A glutamate at the end of a strand stands out on the UPF0102 protein GX955_03260 from Treponema sp., a charged side chain with a stretch of accessible backbone on one side and a loop on the other. Our 85-residue minibinder sits against this site. Every structure and binding outcome here is computed by a prediction model, not measured.

The target sequence is: MQKLKSTPLSTSEKGKKGEERAVRYLVEKNYEILEQNWRTRKGEIDIIAKQDECIIFVEVKTIPKGNIDTLSRLLDKQKQEKILKTAKYYLENNRQYSNYYIRFDVLVMGLASLEEVYHIENAFLE

The starting binder is: SEKEEFLEKIKEYFASLNFSKDRKKFIDEFFSSEEFKSLFSENLEKLLKAKESGASEEEIQEVKSKARLAVLIAFNKYVQKQQQQ

Modelled complex:
């Protein structure tokens, strides 16, 4: 018999739980998960997924207040450029997807409730 | 007209995006919705006021970019609201 101790989640553990919920959300929506936390010298992508003939590069964000209306102020152009470069590197190393469409999405998780998911398709352009 | 051109550019922007099938089917409905019409009018007014005040071309493009982003966020929010019923 296993008894689990209940402990408060750290910031790192909340981030991990948010990403796990994001993956579960995408699977529920019939996305195929290709990579999680894909790291290279060029950068990192939280989730790489596939749906139909589209490769989707996903950033998972946790917003303290959960206010989606302020998302436009949270889009970091410098980070977007790094994600775009990292995505290009992925595609160069996965030529089976050369004829696929690509999309960049953001999944927004609430800090108070990680079960609340807001999915922004096409959050930024390459 | 300025209004027609601004609307067409927003629609062209949406046509260039790769929405999932679940969301693509809501595009026409969204452009007919009060949510879009209100947002469009607000951003059209900002654009016209910027032009009347002699704003630079860079400032004009920033207003347009912010409008497109605002419409995109509103669309995604609109679709999720419809699916939650």
């Amino acid at each position: 018999m296993q008894k689990l101790k209940s402990t408060p989640l750290s910031t790192s553990e909340k981030g991990k739980k948010g990403e796990e919920r994001a993956v579960r959300y995408l699977v529920e929506k019939n996305y195929e998960i290709l990579e999680q936390n894909w790291r290279t010298r060029k950068g990192e992508i939280d989730i790489i997924a596939k749906q139909d003939e589209c490769i989707i590069f996903v950033e998972v964000k946790t917003i303290p207040k959960g206010n989606i209306d302020t998302l436009s102020r949270l889009l970091d152009k410098q980070k977007q450029e790094k994600i775009l470069k990292t995505a290009k590197y992925y595609l160069e190393n996965n030529r089976q997807y050369s004829n696929y469409y690509i999309r960049f999405d953001v999944l927004v998780m609430g800090l108070a409730s990680l079960e609340e998911v807001y999915h922004i398709e096409n959050a930024f352009l390459e | 007209s300025e209004k027609e051109e601004f609307l067409e550019k927003i629609k062209e922007y949406f046509a260039s995006l790769n929405f999932s099938k679940d969301r693509k089917k809501f595009i026409d409905e969204f452009f007919s919705s009060e949510e879009f019409k209100s947002l469009f009018s607000e951003n059209l007014e900002k654009l016209l006021k910027a032009k009347e005040s002699g704003a630079s071309e860079e400032e004009i493009q920033e207003v347009k970019s912010k409008a497109r982003l605002a419409v995109l966020i509103a669309f995604n929010k609109y679709v999720q609201k419809q699916q939650q019923q």

That glutamate is the target's Glu121. The binder meets it with a loop spanning residues 17 to 20 and with Arg23 in its second helix, while its fourth helix runs past the target's strand and the helix bearing target Ile68 and Ser72. All mutations are in the binder, and each variant is built on and compared with the reference, the best design so far.

Does Phe19Asn/Lys77Arg give the binder better affinity than the starting design has? Phe19 rests against target Glu121. Lys77 touches target Ile68 and Tyr118, hydrogen-bonds to the latter's backbone and forms a salt bridge with target Asp69. No, predicted affinity is far poorer, and the model cannot place the binder with confidence. Arginine preserves the charge, so losing the phenyl ring seems the likelier cause, though this pair cannot prove it.

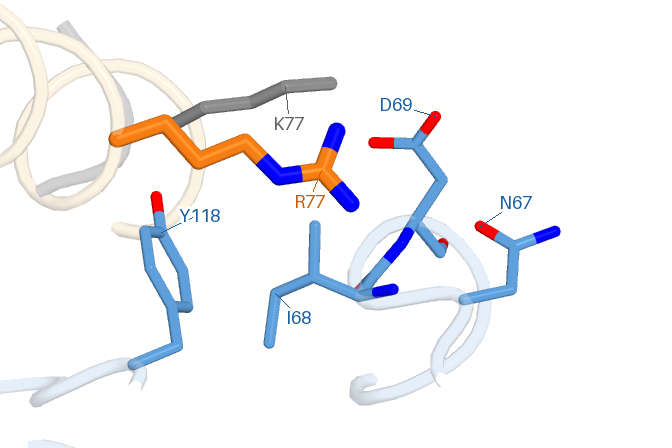
Lys77Arg overlaid on the reference pose near target Ile68, Asp69 and Tyr118, with the old side chain gray, the new one orange and target residues blue. Only one of the repeated predictions is pictured each time, with dashes for its possible hydrogen bonds; the discussion ignores those that don't recur across predictions.

Would Phe19Val/Ile73Leu outcompete the reference? Phe19 lies on target Glu121, while Ile73, in the fourth helix, only grazes target Ile68, Ser72 and Tyr118. No, it would plausibly lose. Leu73 reaches target Ile120, but Val19 hardly meets Glu121 or Asn122, and binder Leu69 comes off target Ser72. Valine may be too short to replace the ring.

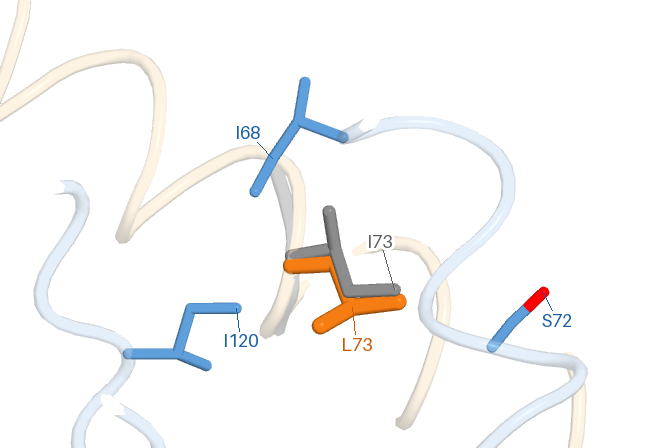
Ile73Leu with target Ile68, Ser72 and Ile120.

Is Leu17Phe a gain-of-affinity mutation? Leu17, in the loop, nestles against target Asn122 and Leu125. No, it sharply reduces predicted affinity. The binder shifts, placing Phe17 against target Leu71, Ser72 and Leu75. Binder Asn18 and Ser20 lose their backbone hydrogen bonds to target Asn122 and Glu121, and Asn18 leaves target Tyr101. The ring apparently finds a greasy patch at the expense of the loop's alignment.

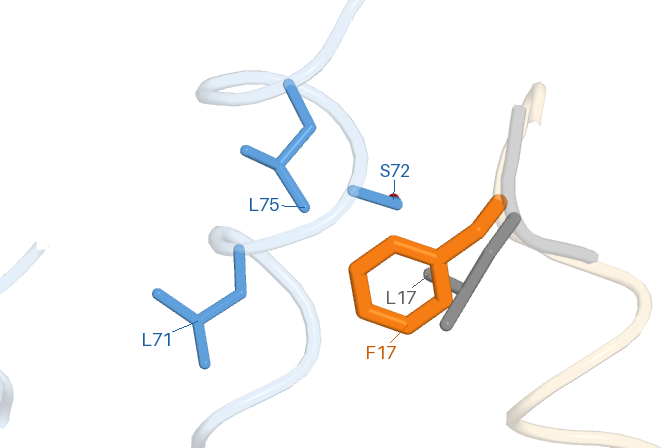
Leu17Phe with target Leu71, Ser72 and Leu75, the two designs superimposed.

Does Leu72Val weaken or strengthen binding? The binder's Leu72 extends from the fourth helix to target Asn122. The mutation strengthens predicted binding, and this variant becomes the reference. Val72 keeps the same partner, and binder Asn18 actually loses its backbone hydrogen bond to Asn122, so the contacts do not explain the gain. Perhaps the shorter side chain lets the helix settle more comfortably.

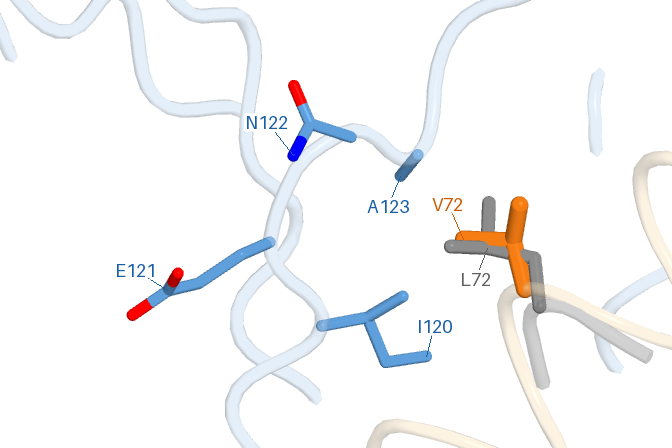
Leu72Val beside target residues Ile120 through Ala123.

What happens to binding with Tyr13Lys/Phe19Tyr? Tyr13, in the first helix, leans on target Leu125, and Phe19 now covers target Glu121 and Asn122. Predicted binding goes down. Lys13 still touches Leu125 and adds a hydrogen bond to its backbone, Tyr19 keeps both partners, and binder Val72 also reaches Leu125. Nothing in these contacts accounts for the decline.

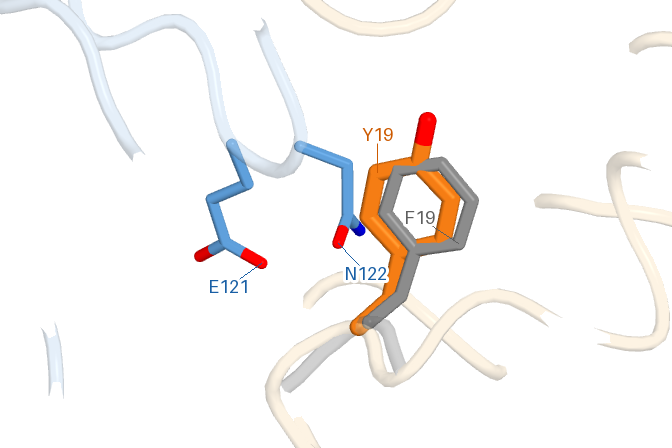
Phe19Tyr with target Glu121 and Asn122.

Does Asn76Ser make a better binder? Asn76, in the fourth helix, lies against target Ile120 and Glu121 and hydrogen-bonds to the Glu121 backbone. No, the prediction is for a far worse one, with no dependable placement on the target. Serine can also form hydrogen bonds, but it probably lacks the reach and geometry of asparagine's amide.

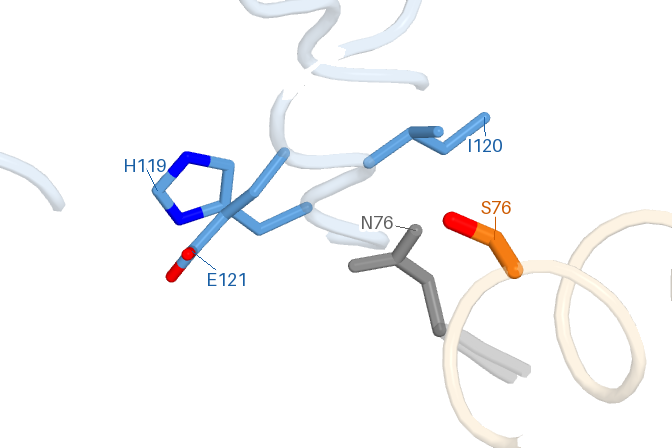
Asn76Ser beside target His119, Ile120 and Glu121.

Does Ala70Gln/Ile73Asn offer better affinity than the reference? Ala70 has no consistent partner, while its helix neighbor Ile73 now sits on target Leu71 and Ser72. No, computed affinity is much poorer, and the binding position becomes uncertain. An amide at 73 may be ill suited to a largely nonpolar patch, although Gln70 could contribute.

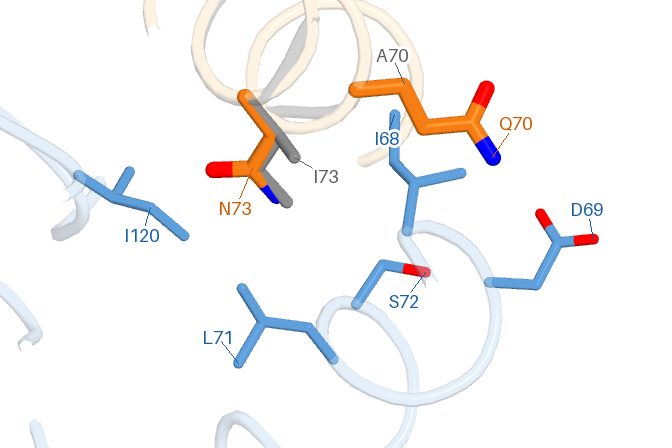
Ala70Gln and Ile73Asn overlaid on the reference pose near target Ile68, Leu71, Ser72 and Ile120.

Would Ile73Arg outcompete the reference? This time only the isoleucine facing target Leu71 and Ser72 changes. No, it is predicted to lose badly, again without a reliable docked arrangement. A long, charged side chain is likely costly to bury here, which supports the idea that position 73 needs a hydrophobe.

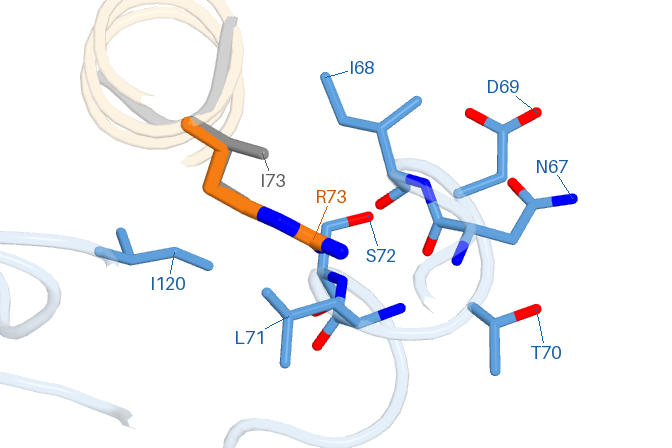
Ile73Arg overlaid on the reference pose near target residues Asn67 through Ser72 and Ile120.

Is Leu17Ser/Arg68Glu/Val72Ile a gain-of-affinity combination? Leu17 and Val72 both touch target Asn122, while Arg68, in the fourth helix, has no lasting contact. No, modelled affinity falls steeply. The binder docks differently, with Ser17 disengaged, Glu68 on target Leu71, and Ile72 on Leu71 and Ile120. Giving up both contacts with Asn122 may matter, but the three mutations cannot be separated.

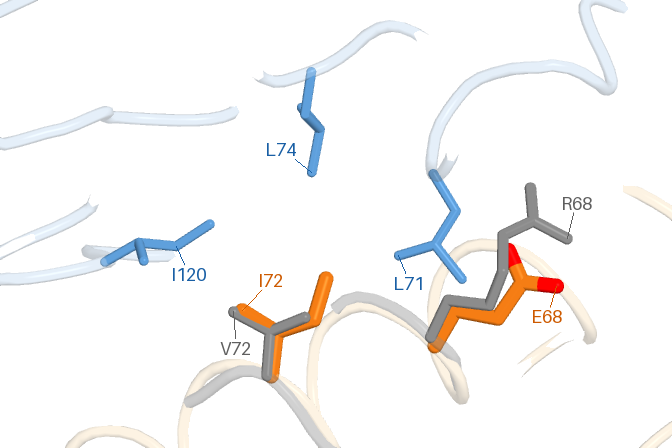
Val72Ile and Arg68Glu with target Leu71, Leu74 and Ile120, the two designs superimposed.

Does Asn18Ile/Asn76His weaken or strengthen binding? Asn18 touches target Tyr101 from the loop, and Asn76 holds the backbone of target Glu121. The pair greatly weakens predicted binding, leaving no trustworthy pose. Histidine's ring may fail to reproduce the amide's fit, echoing the serine result, though Ile18 could also disturb the loop.

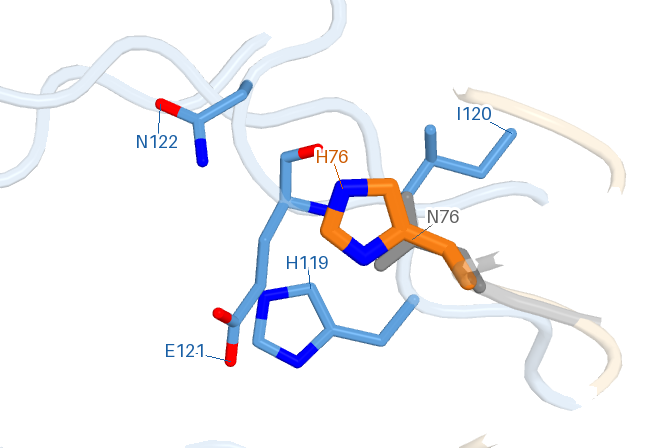
Asn76His overlaid on the reference pose near target residues His119 through Asn122.

What happens to binding with Arg23Met/Val72Ala? Arg23 lies across target His119 and Glu121, hydrogen-bonding to the first's backbone and forming a salt bridge with the second. Val72 touches target Asn122. Binding likely drops a long way, and the model finds no convincing complex. Methionine cannot replace arginine's charge or hydrogen-bond donors, and alanine may leave a gap.

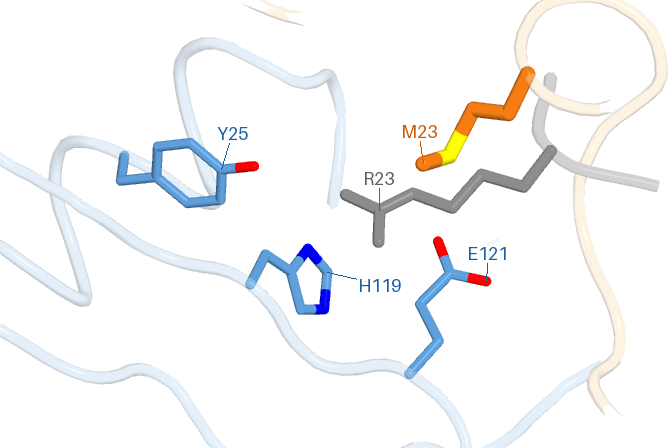
Arg23Met with target Tyr25, His119 and Glu121.

Does Leu17Thr/Asn18Tyr/Leu69Trp make a better binder? Leu17 meets target Asn122, Asn18 meets target Tyr101, and Leu69, in the fourth helix, rests on target Ser72 and Leu75. No, a worse one is predicted. Thr17 keeps its partner, Tyr18 adds target Cys54 and a backbone hydrogen bond to Asn122, and Trp69 trades Leu75 for target Leu71. The interface looks well furnished, so the reason is unclear.

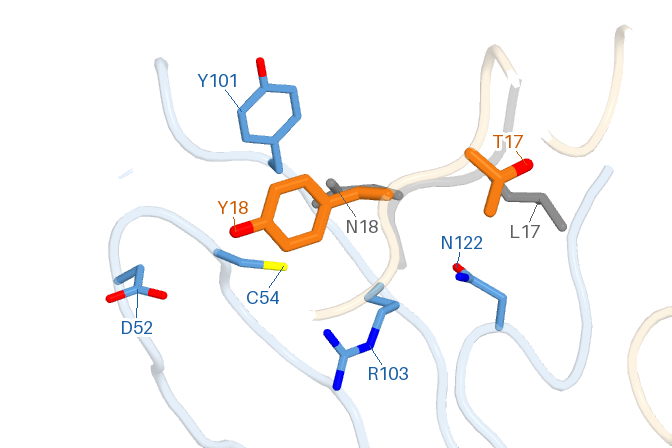
Asn18Tyr and Leu17Thr with target Cys54, Tyr101 and Asn122.

Does Ser32Glu/Arg68Lys/Lys77Arg bring better affinity than the reference has? Ser32, in the second helix, and Arg68 make no regular target contact, and Lys77 by now only brushes target Ile68. Yes, predicted affinity is better, and all three mutations carry forward. Arg77 settles against Ile68, Lys68 skims target Leu125 and Glu32 stays out of contact, while binder Leu69 leaves target Ser72. Firmer packing at 77 may help, though none of the three is isolated. Arginine's acceptability here also points toward Phe19Asn as the first variant's problem.

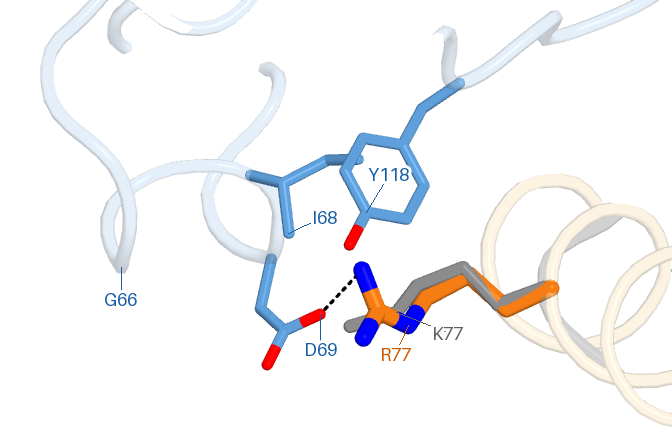
Lys77Arg with target Ile68, Asp69 and Tyr118.

Would Asn18Asp/Arg77His outcompete this new reference? Asn18 touches target Tyr101 and has a backbone hydrogen bond to target Arg103, while Arg77 lies on target Ile68. No, it would probably lose. Asp18 keeps Tyr101 but loses the hydrogen bond. His77 touches both Ile68 and target Tyr118, and binder Leu69 and Ile73 gain target Leu125 and Ile68, respectively. The extra packing may not offset a negative charge in the loop.

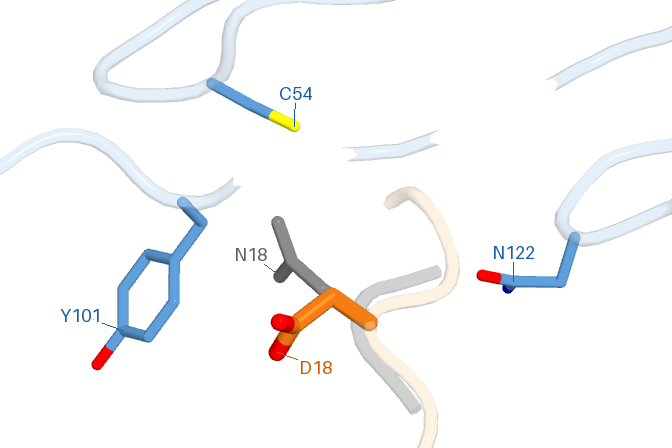
Asn18Asp with target Cys54, Tyr101 and Asn122.

Is Ala70Asp/Arg77Leu a gain-of-affinity pair? Ala70 still lacks a steady partner, and Arg77 contacts target Ile68. Yes, predicted affinity improves, and both mutations join the reference. Leu77 packs against target Tyr118, binder Ile73 picks up Ile68, and Asp70 lightly touches Ile68 and target Ser72. Leucine against an aromatic ring is a natural match and may tighten this nonpolar patch, though Asp70 could share the credit.

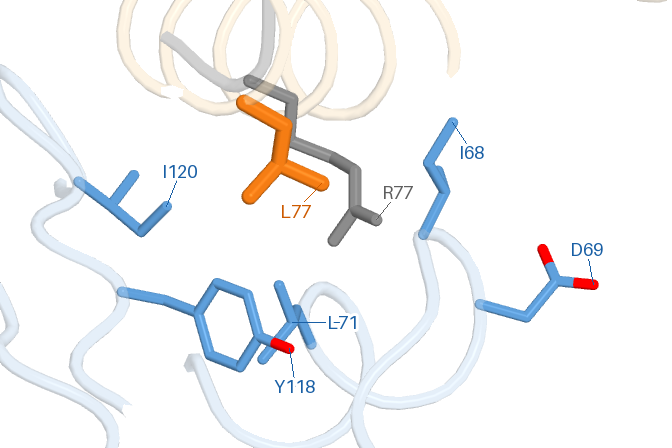
Arg77Leu with target Ile68, Leu71, Tyr118 and Ile120.

Does Ser20Ala/Lys66Glu/Asp70Phe weaken or strengthen binding? Ser20 hydrogen-bonds to target Glu121 through both backbone and side chain. In the fourth helix, Lys66 and Asp70 graze target Ser72, and Asp70 also grazes target Ile68. Predicted binding weakens greatly. Glu66 and Phe70 press on Ser72, with Phe70 reaching target Leu71 too, but Ala20 disengages. Binder Tyr13, Asn18 and Arg23 lose their packing on target Leu125, Tyr101 and His119, respectively. Removing the hydroxyl may release the loop, or the new ring may tilt the binder.

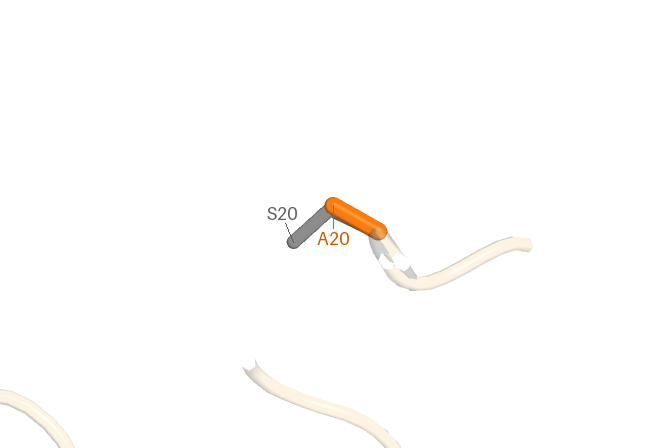
Ser20Ala, with the two designs superimposed and no target residue near enough to draw.

What happens to binding with Phe19Trp/Arg23Tyr? Phe19 covers target Glu121 and Asn122, while Arg23 holds the target's His119 backbone and pairs with the Glu121 charge. Binding is expected to go down sharply. Trp19 keeps its partners and Tyr23 still bonds to the His119 backbone, but the salt bridge is gone. Binder Asn18 gains a backbone partner in target Ile102, whereas binder Asn76 loses its packing on Glu121 and binder Gln80 its hydrogen bond to target Val117. The missing charge is a plausible cause, alongside tryptophan's bulk.

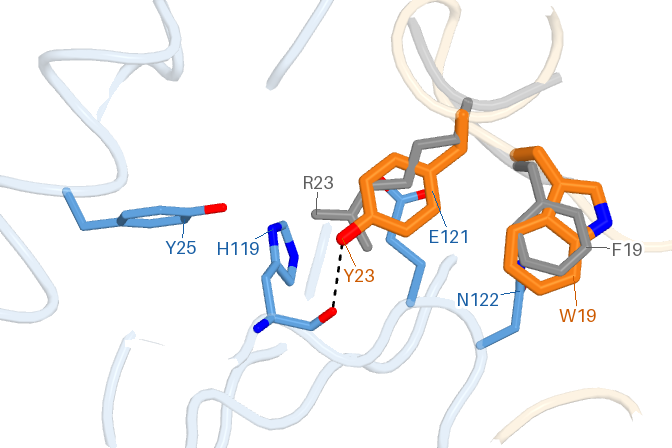
Arg23Tyr and Phe19Trp with target Tyr25, His119, Glu121 and Asn122.

The best design overall carries Ser32Glu/Arg68Lys/Ala70Asp/Leu72Val/Lys77Leu. It is predicted to bind far better than the start, with a confidently modelled interface.

Its sequence is: SEKEEFLEKIKEYFASLNFSKDRKKFIDEFFESEEFKSLFSENLEKLLKAKESGASEEEIQEVKSKAKLDVVIAFNLYVQKQQQQ

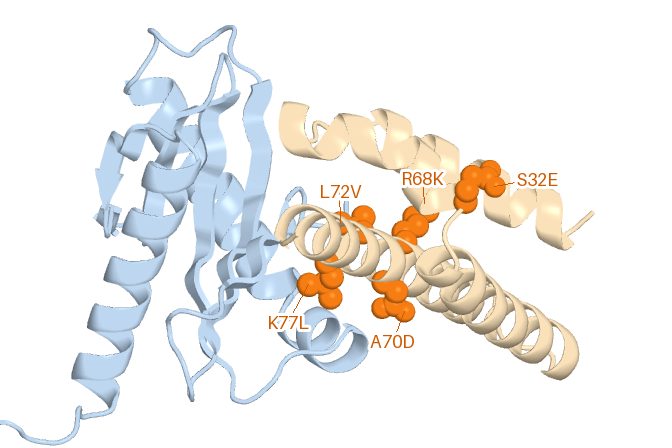
The final complex, with the target pale blue, the binder pale orange and side chains that differ from the start shown as orange spheres.

For this target, the predictions favor a precise polar grip on Glu121 and its strand. On the binder, that means a hydroxyl at Ser20, a positive charge at Arg23 and an amide at Asn76, with the untested Gln80 bonding to the backbone of target Val117 and His119. The loop does best with Leu17, Asn18 and Phe19 intact. Most of this evidence comes from combined mutations, with Asn76 and Leu17 the ones tested alone.

Beside that grip, the predictions favor medium-sized hydrophobes along the fourth helix: Val72 against target Asn122, Leu77 against target Tyr118, Leu69 against target Ser72 and Leu75, and Ile73 among target Ile68, Leu71, Leu75 and Ile120. Binder positions 32, 68 and 70, which make little or no contact, accept charged residues. The predictions argue against polar or charged side chains at 73, an aromatic ring at 17, and any added packing that costs the bonds to target Glu121.